Designing a nanobody against Staphylococcus aureus RimM

The target is the PRC barrel domain of ribosome maturation factor RimM from Staphylococcus aureus.

Target sequence: ENEFYYSDIIGCTVFDDQETPIGRVINIFETGANDVWVIKGSKEYLIPYIADVVKEVDVENKKIIITPMEGL

Starting nanobody (VHH), numbered sequentially along the chain: ELQLVESGGGLVQAGGSLTVSCAASGFTLSNYIMGWSRQAPGKERELVAGIYYPDITRYADTVKGRFTISRDNAKNTLYLQMNSLKPEDTAMYYCARGRGYVWDTLDGYGYWGQGTQVTVSG

All structures and binding effects here are computed predictions, not measurements.

1. What happens to affinity for the target when D104K and D107E are introduced into the binder's CDR3? Predicted affinity falls. In the parent, the best design so far, D104 forms a salt bridge with target K40 and a hydrogen bond to the backbone of target E44, while D107 pairs with target K43. The variant cannot be placed on the target with confidence. A new lysine near two target lysines may be repelled, but the two swaps are not tested apart. Neither is kept.

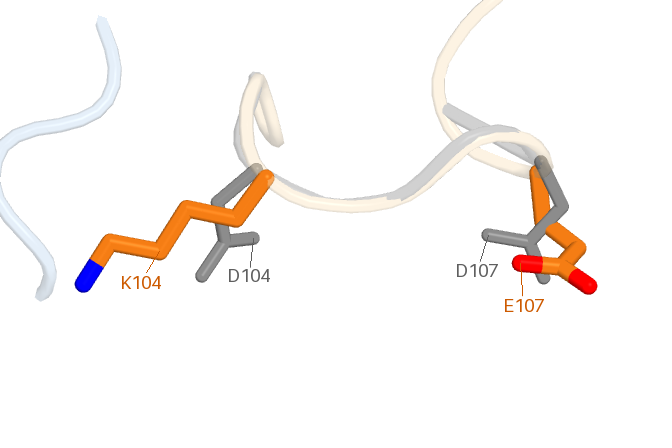
D104K and D107E are shown with the old binder laid onto the new pose, old side chains gray and new ones orange, and no target residue (blue in other close-ups) near enough to draw. Only one of the repeated predictions is pictured each time, with dashes for its possible hydrogen bonds; the text follows the consensus of the predictions, so the two can differ.

2. What does V102M in CDR3 do to binding? It weakens predicted binding. The parent's valine rests against target K43 and Y45, and with methionine no reliable pose emerges. Trading a compact, branched side chain for a flexible one may unsettle this particular version of the loop. The parent stays.

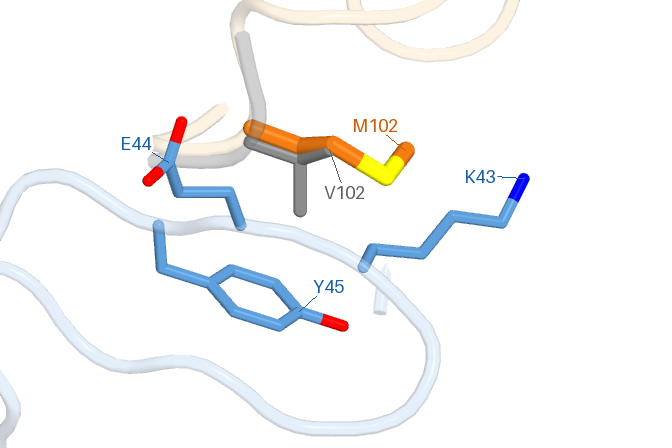
V102M is shown with target K43, E44 and Y45.

3. Would ordering Y53L give me a better binder than I have now? No, an equivalent one is predicted. This CDR2 tyrosine touches target A33, whereas leucine lies against target T31 and V36. Elsewhere, binder R97 gains a salt bridge with target E70, and binder P54 loses its packing against target T31. The gains and losses may offset each other, and the swap is not kept.

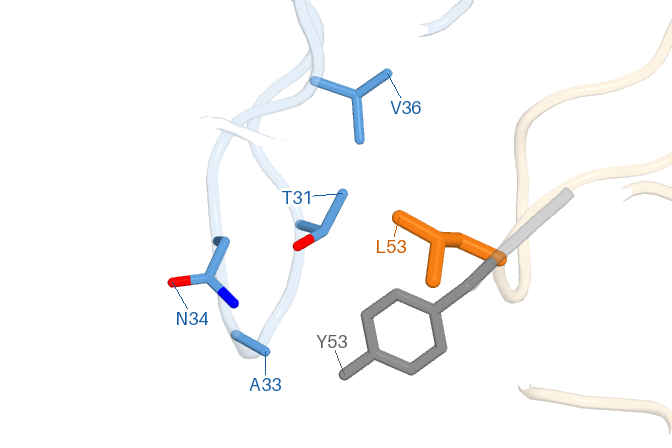
Y53L is shown with target T31, A33, N34 and V36.

4. Does R99H in CDR3 raise binding? It doesn't; predicted binding is flat. Arginine only grazes target E70, and histidine only grazes target M69, E70 and L72, which suggests a peripheral position. Binder Y32 picks up contacts with target M69 and E70, including a hydrogen bond, while binder I33 and Y53 lose theirs with target L46 and A33, respectively. The parent keeps R99.

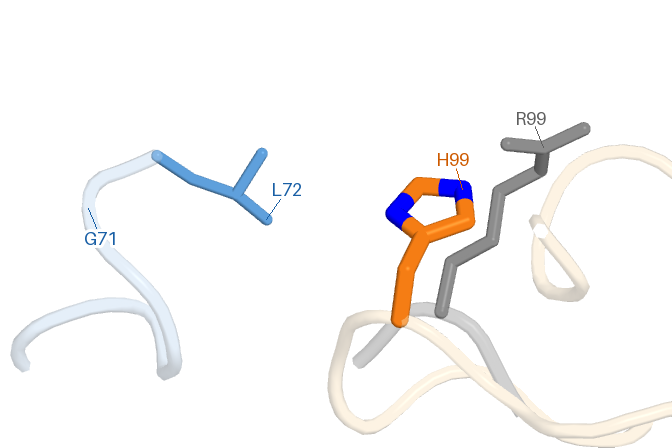
R99H is shown beside target G71 and L72.

5. What happens to affinity when Y52V is introduced into CDR2? Computed affinity falls. The tyrosine ring covers target V36 and L46, two hydrophobic strand residues, and the valine variant has no dependable pose. Valine is also hydrophobic, but is probably too short to span that patch. Y52 stays.

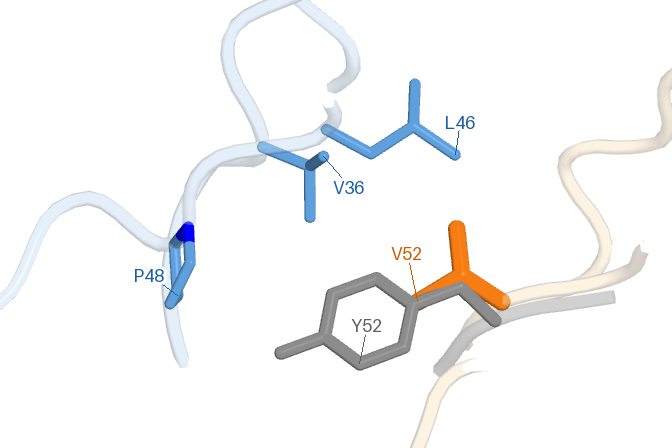
Y52V is shown with target V36, L46 and P48.

6. What do Y53M, W103M, D104Y and T105W together do to binding? They weaken predicted binding. In the parent, W103 and D104 both hydrogen-bond to target E44, and W103 also leans on target L46. Binder Y53 touches target A33, and binder T105 skims target K43. The variant's placement is uncertain. Rewriting three consecutive CDR3 residues may disturb the pairing with the target strand, though no single swap can be blamed. All four are dropped.

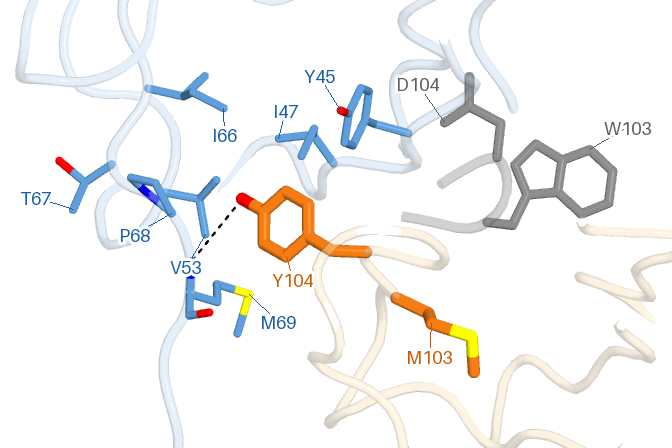
D104Y and W103M are shown with the old binder laid onto the new pose, near target Y45, I47, V53 and I66 to M69.

7. Would ordering Y52F with V102Y give me a better binder? No, a worse one is predicted. The parent sets Y52 against target V36 and L46, and V102 against target K43 and Y45; the variant yields no trustworthy contacts to compare. Phenylalanine keeps the ring but loses the hydroxyl, while tyrosine adds considerable bulk at binder position 102. Either could be responsible, and neither is kept.

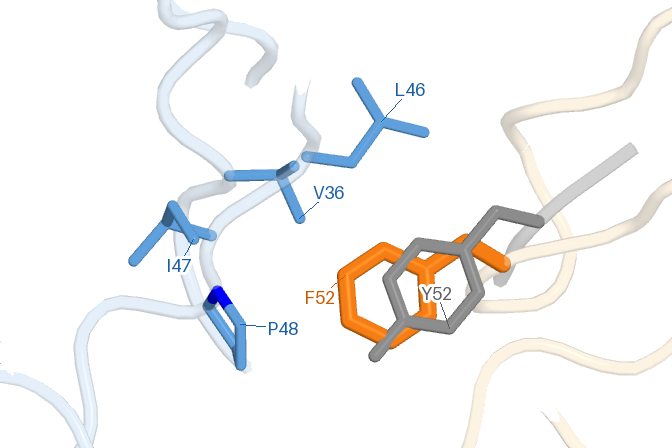
Y52F is shown with target V36, L46, I47 and P48.

8. Does combining Y53L, R58Y, T105P and G110A raise binding? It doesn't; it lowers predicted binding, and no clear pose remains. Y53L alone is neutral in round 3, and binder T105 and G110 have little or no target contact. Binder R58, however, forms a salt bridge with target E44 that tyrosine cannot replace. That loss is a plausible cause, as is proline constraining CDR3. The parent is unchanged.

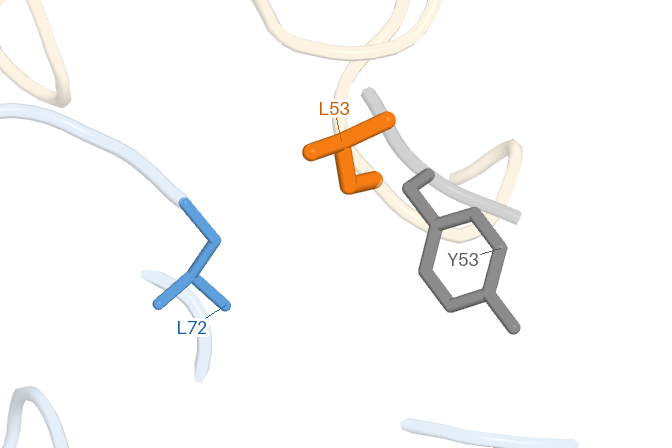
Y53L is shown with the old binder laid onto the new pose, beside target L72.

9. What happens to affinity when G100I is introduced into CDR3? Predicted affinity falls. The glycine has no lasting contact with the target and the variant has no reliable pose, so contacts do not explain the result. The loop may need glycine's small size or backbone freedom just before the stretch that meets the target. G100 stays.

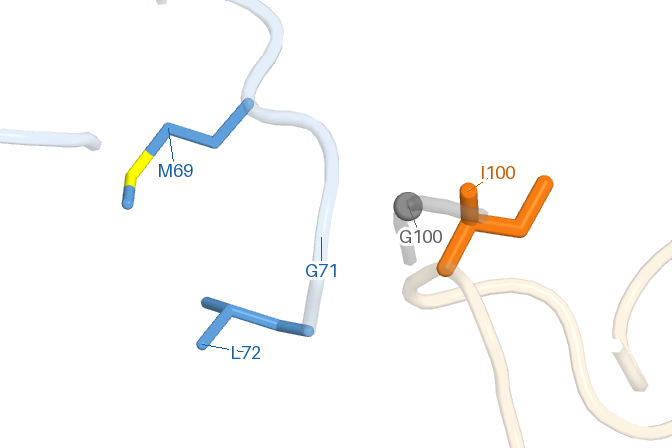
G100I is shown with target M69, G71 and L72.

10. What do R99H and G100P do to binding? They weaken modelled binding. The parent's two residues offer only a glancing contact, from R99 to target E70, yet the variant cannot be confidently positioned. Since R99H alone is neutral, suspicion falls on proline, which, like isoleucine, restricts the backbone more than glycine does. Both swaps are discarded.

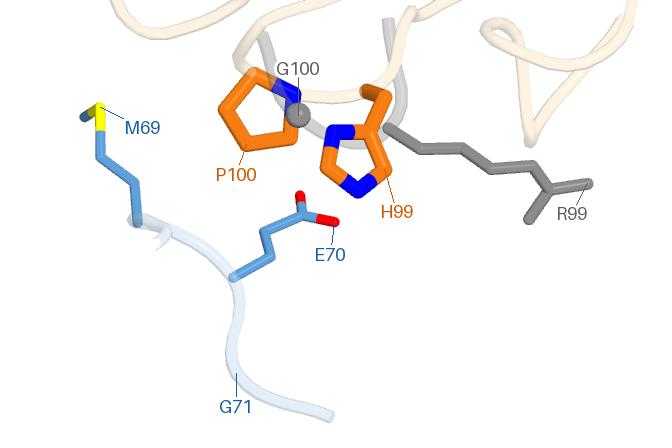
G100P and R99H are shown with target M69, E70 and G71.

11. Would ordering G98A, V102M, D104N and T105G together give me a better binder? Yes, a better one is predicted. M102 keeps valine's contacts with target K43 and Y45 and also reaches target L72. N104 gives up the salt bridge with target K40, but keeps the hydrogen bond to the backbone of target E44 and packs against target K43 and E44. Being neutral, it may relieve repulsion from that glutamate. Binder positions 98 and 105 still make little or no contact.

Elsewhere, binder I56 gains target L46 and binder R58 gains target F29, while binder Y53 loses target A33 and binder W103 loses target L46. V102M alone is unfavorable in round 2, so its companions apparently accommodate or outweigh it. No one swap earns the credit, and all four pass into the new parent.

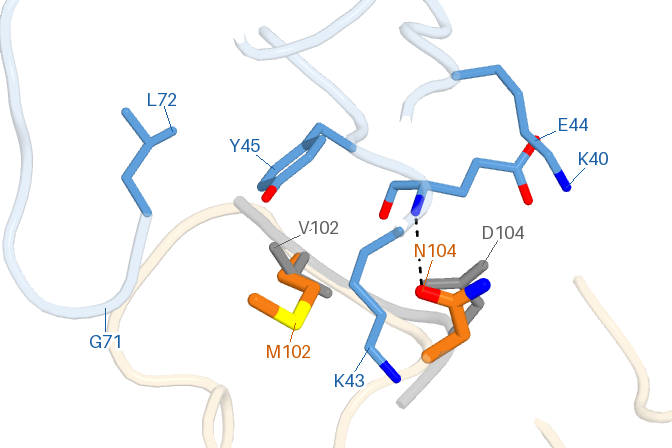
V102M and D104N are shown with target K40, K43, E44, Y45, G71 and L72.

12. Does Y101M in CDR3 raise binding? It doesn't; it lowers predicted binding sharply. Y101 makes a backbone-to-backbone hydrogen bond with target L46 and nestles among target I47, P48, V53 and M69. With methionine, no dependable pose is found. Methionine could form the same backbone bond, so the broad aromatic side chain is probably what suits this hydrophobic patch. Y101 stays.

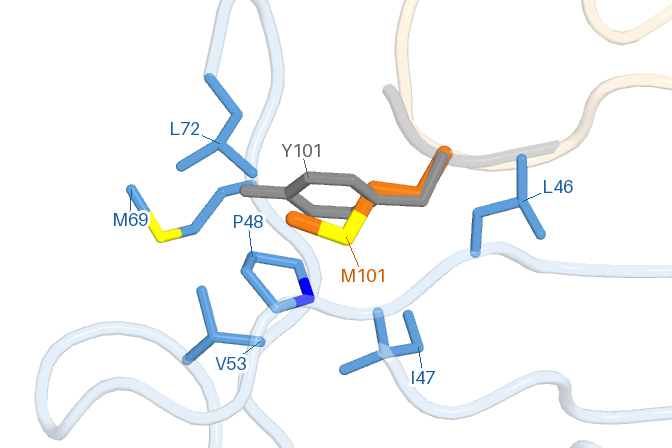
Y101M is shown with target L46, I47, P48, V53, M69 and L72.

13. What happens to affinity when I56M, Y101I, M102Y and N104H are introduced? Predicted affinity falls steeply. All four parent residues touch the target: I56 lies on target F29, V36 and L46, and the other three run along target K43 to P48. The variant's contacts cannot be assigned. Given round 12, losing the Y101 ring is a likely cause, though the other swaps may contribute. None is carried forward.

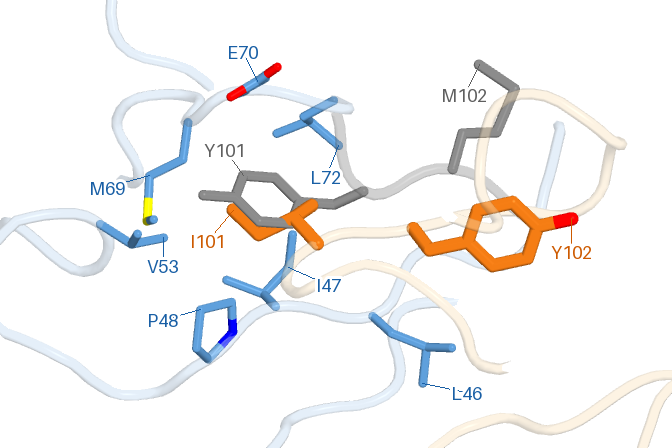
Y101I and M102Y are shown with target L46, I47, P48, V53, M69, E70 and L72.

14. What do N31S in CDR1 and P54G in CDR2 do to binding? They strengthen predicted binding. Binder position 31 has no consistent contact before or after, and G54 only brushes target T31, where proline rests against it in the parent. Next door, however, binder Y53 gains packing against target V36 and a hydrogen bond to the backbone of target N34, while binder R58 loses target F29. Glycine may let CDR2 settle differently, but its effect is not isolated from that of N31S. Both swaps join the parent.

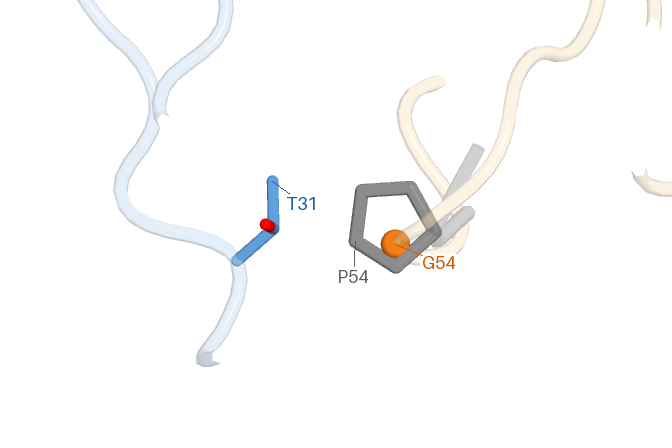
P54G is shown beside target T31.

15. Would ordering Y53L on this parent give me a better binder? No, an equivalent one is expected. Leucine retains tyrosine's contacts with target T31 and V36, but loses target P48 and the hydrogen bond to target N34. Binder Y101 meanwhile gains target P68. As in round 3, hydrophobic packing seems sufficient at this CDR2 position. The parent keeps Y53.

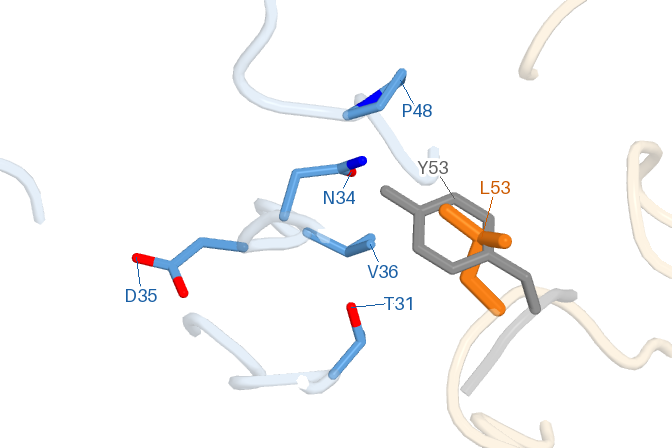
Y53L is shown with target T31, N34, D35, V36 and P48.

16. Does I33L in CDR1 raise binding? It does, though the predicted gain is slight. Isoleucine sits against target L46, whereas leucine hardly reaches it, and binder Y53 loses its hydrogen bond to target N34. These losses do not explain the improvement. I33L is carried into the new parent.

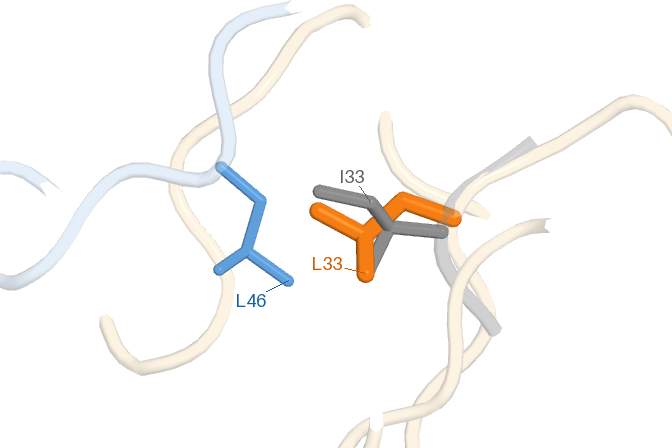
I33L is shown beside target L46.

17. What happens to affinity when Y52F, I56V, N104Q and G105D are introduced? Computed affinity falls a long way, leaving no reliable pose. In the parent, Y52 and I56 together cover target F29, V36 and L46, N104 bonds to the backbone of target E44, and G105 skims target K43. Valine may cover less of the patch, glutamine may misplace the amide, and aspartate may be repelled by target E44. These possibilities cannot be separated from each other or from Y52F, and the parent stays.

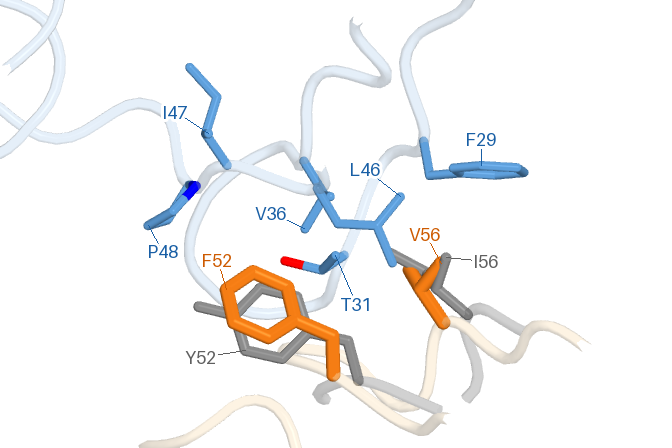
Y52F and I56V are shown with target F29, T31, V36, L46, I47 and P48.

18. What do G54H and M102D do to binding? They greatly weaken predicted binding. The parent's G54 lightly touches target T31, and its M102 lies along target K43 and Y45. The variant cannot be placed with confidence. Despite the nearby lysine, a short, charged aspartate is probably a poor substitute for nonpolar packing, and histidine may crowd CDR2. Neither swap is kept.

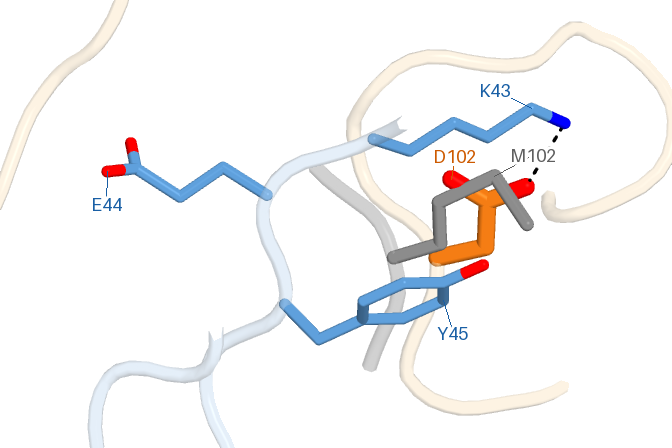
M102D is shown with target K43, E44 and Y45.

19. Would ordering R99M with Y101L give me a better binder? No, a far worse one is predicted. R99 has no stable target contact in this parent, while Y101 pairs with the backbone of target L46 and presses on target I47, P48, V53 and P68. The variant gives no trustworthy pose. Loss of the tyrosine is the likelier cause, in keeping with rounds 12 and 13. Both swaps are dropped.

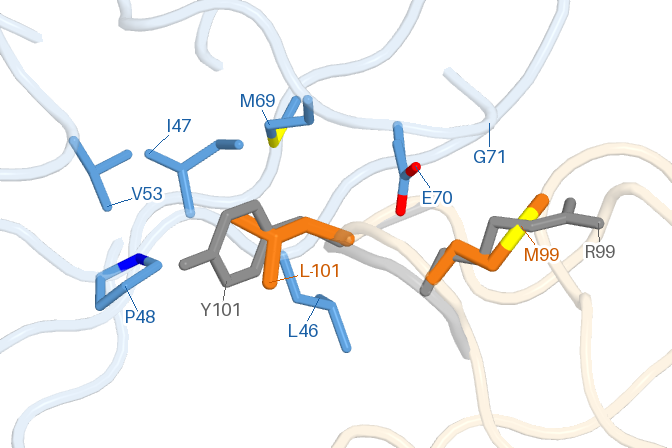
Y101L and R99M are shown with target L46, I47, P48, V53 and M69 to G71.

The best design is the one from round 16, carrying N31S, I33L, P54G, G98A, V102M, D104N and T105G. It is predicted to bind far better than the starting nanobody, with moderate confidence in the modelled interface.

Final sequence: ELQLVESGGGLVQAGGSLTVSCAASGFTLSSYLMGWSRQAPGKERELVAGIYYGDITRYADTVKGRFTISRDNAKNTLYLQMNSLKPEDTAMYYCARARGYMWNGLDGYGYWGQGTQVTVSG

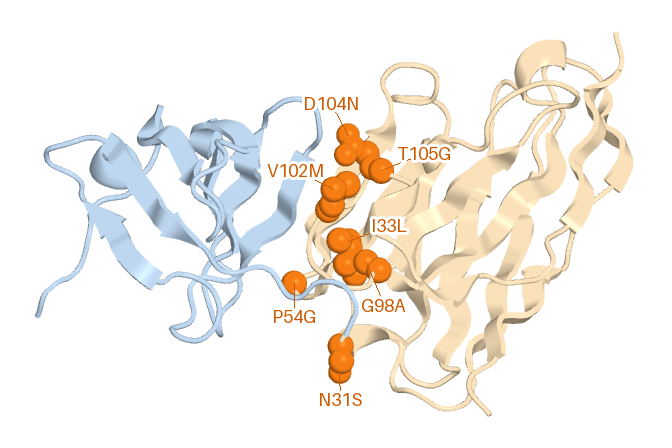
The whole final complex is shown with the target pale blue, the binder pale orange and the side chains that differ from the start as orange spheres.

Against this target, the predictions favor a CDR3 that pairs with a target strand, through backbone hydrogen bonds from binder Y101 to target L46 and from binder W103 to target E44. Binder position 101 prefers tyrosine, set against target I47, P48, V53 and P68. Methionine at 102, lying on target K43 and Y45, and a neutral asparagine at 104, beside target E44, are favored as a set with binder A98 and G105; the methionine alone is not.

In CDR2, the predictions favor Y52 and I56 covering the hydrophobic patch of target F29, V36 and L46, with binder R58 supplying a positive partner for target E44. Binder position 53 accepts tyrosine or leucine. Glycine at 54 is favored together with serine at 31, and leucine at 33 adds a little.

The predictions argue against replacing binder Y101 with a nonaromatic side chain, shrinking Y52 to valine, or putting a bulky or rigid residue in place of G100. Designs with tyrosine or aspartate at 102, or larger side chains at 104, also fare worse, although those swaps are only seen in combination with others.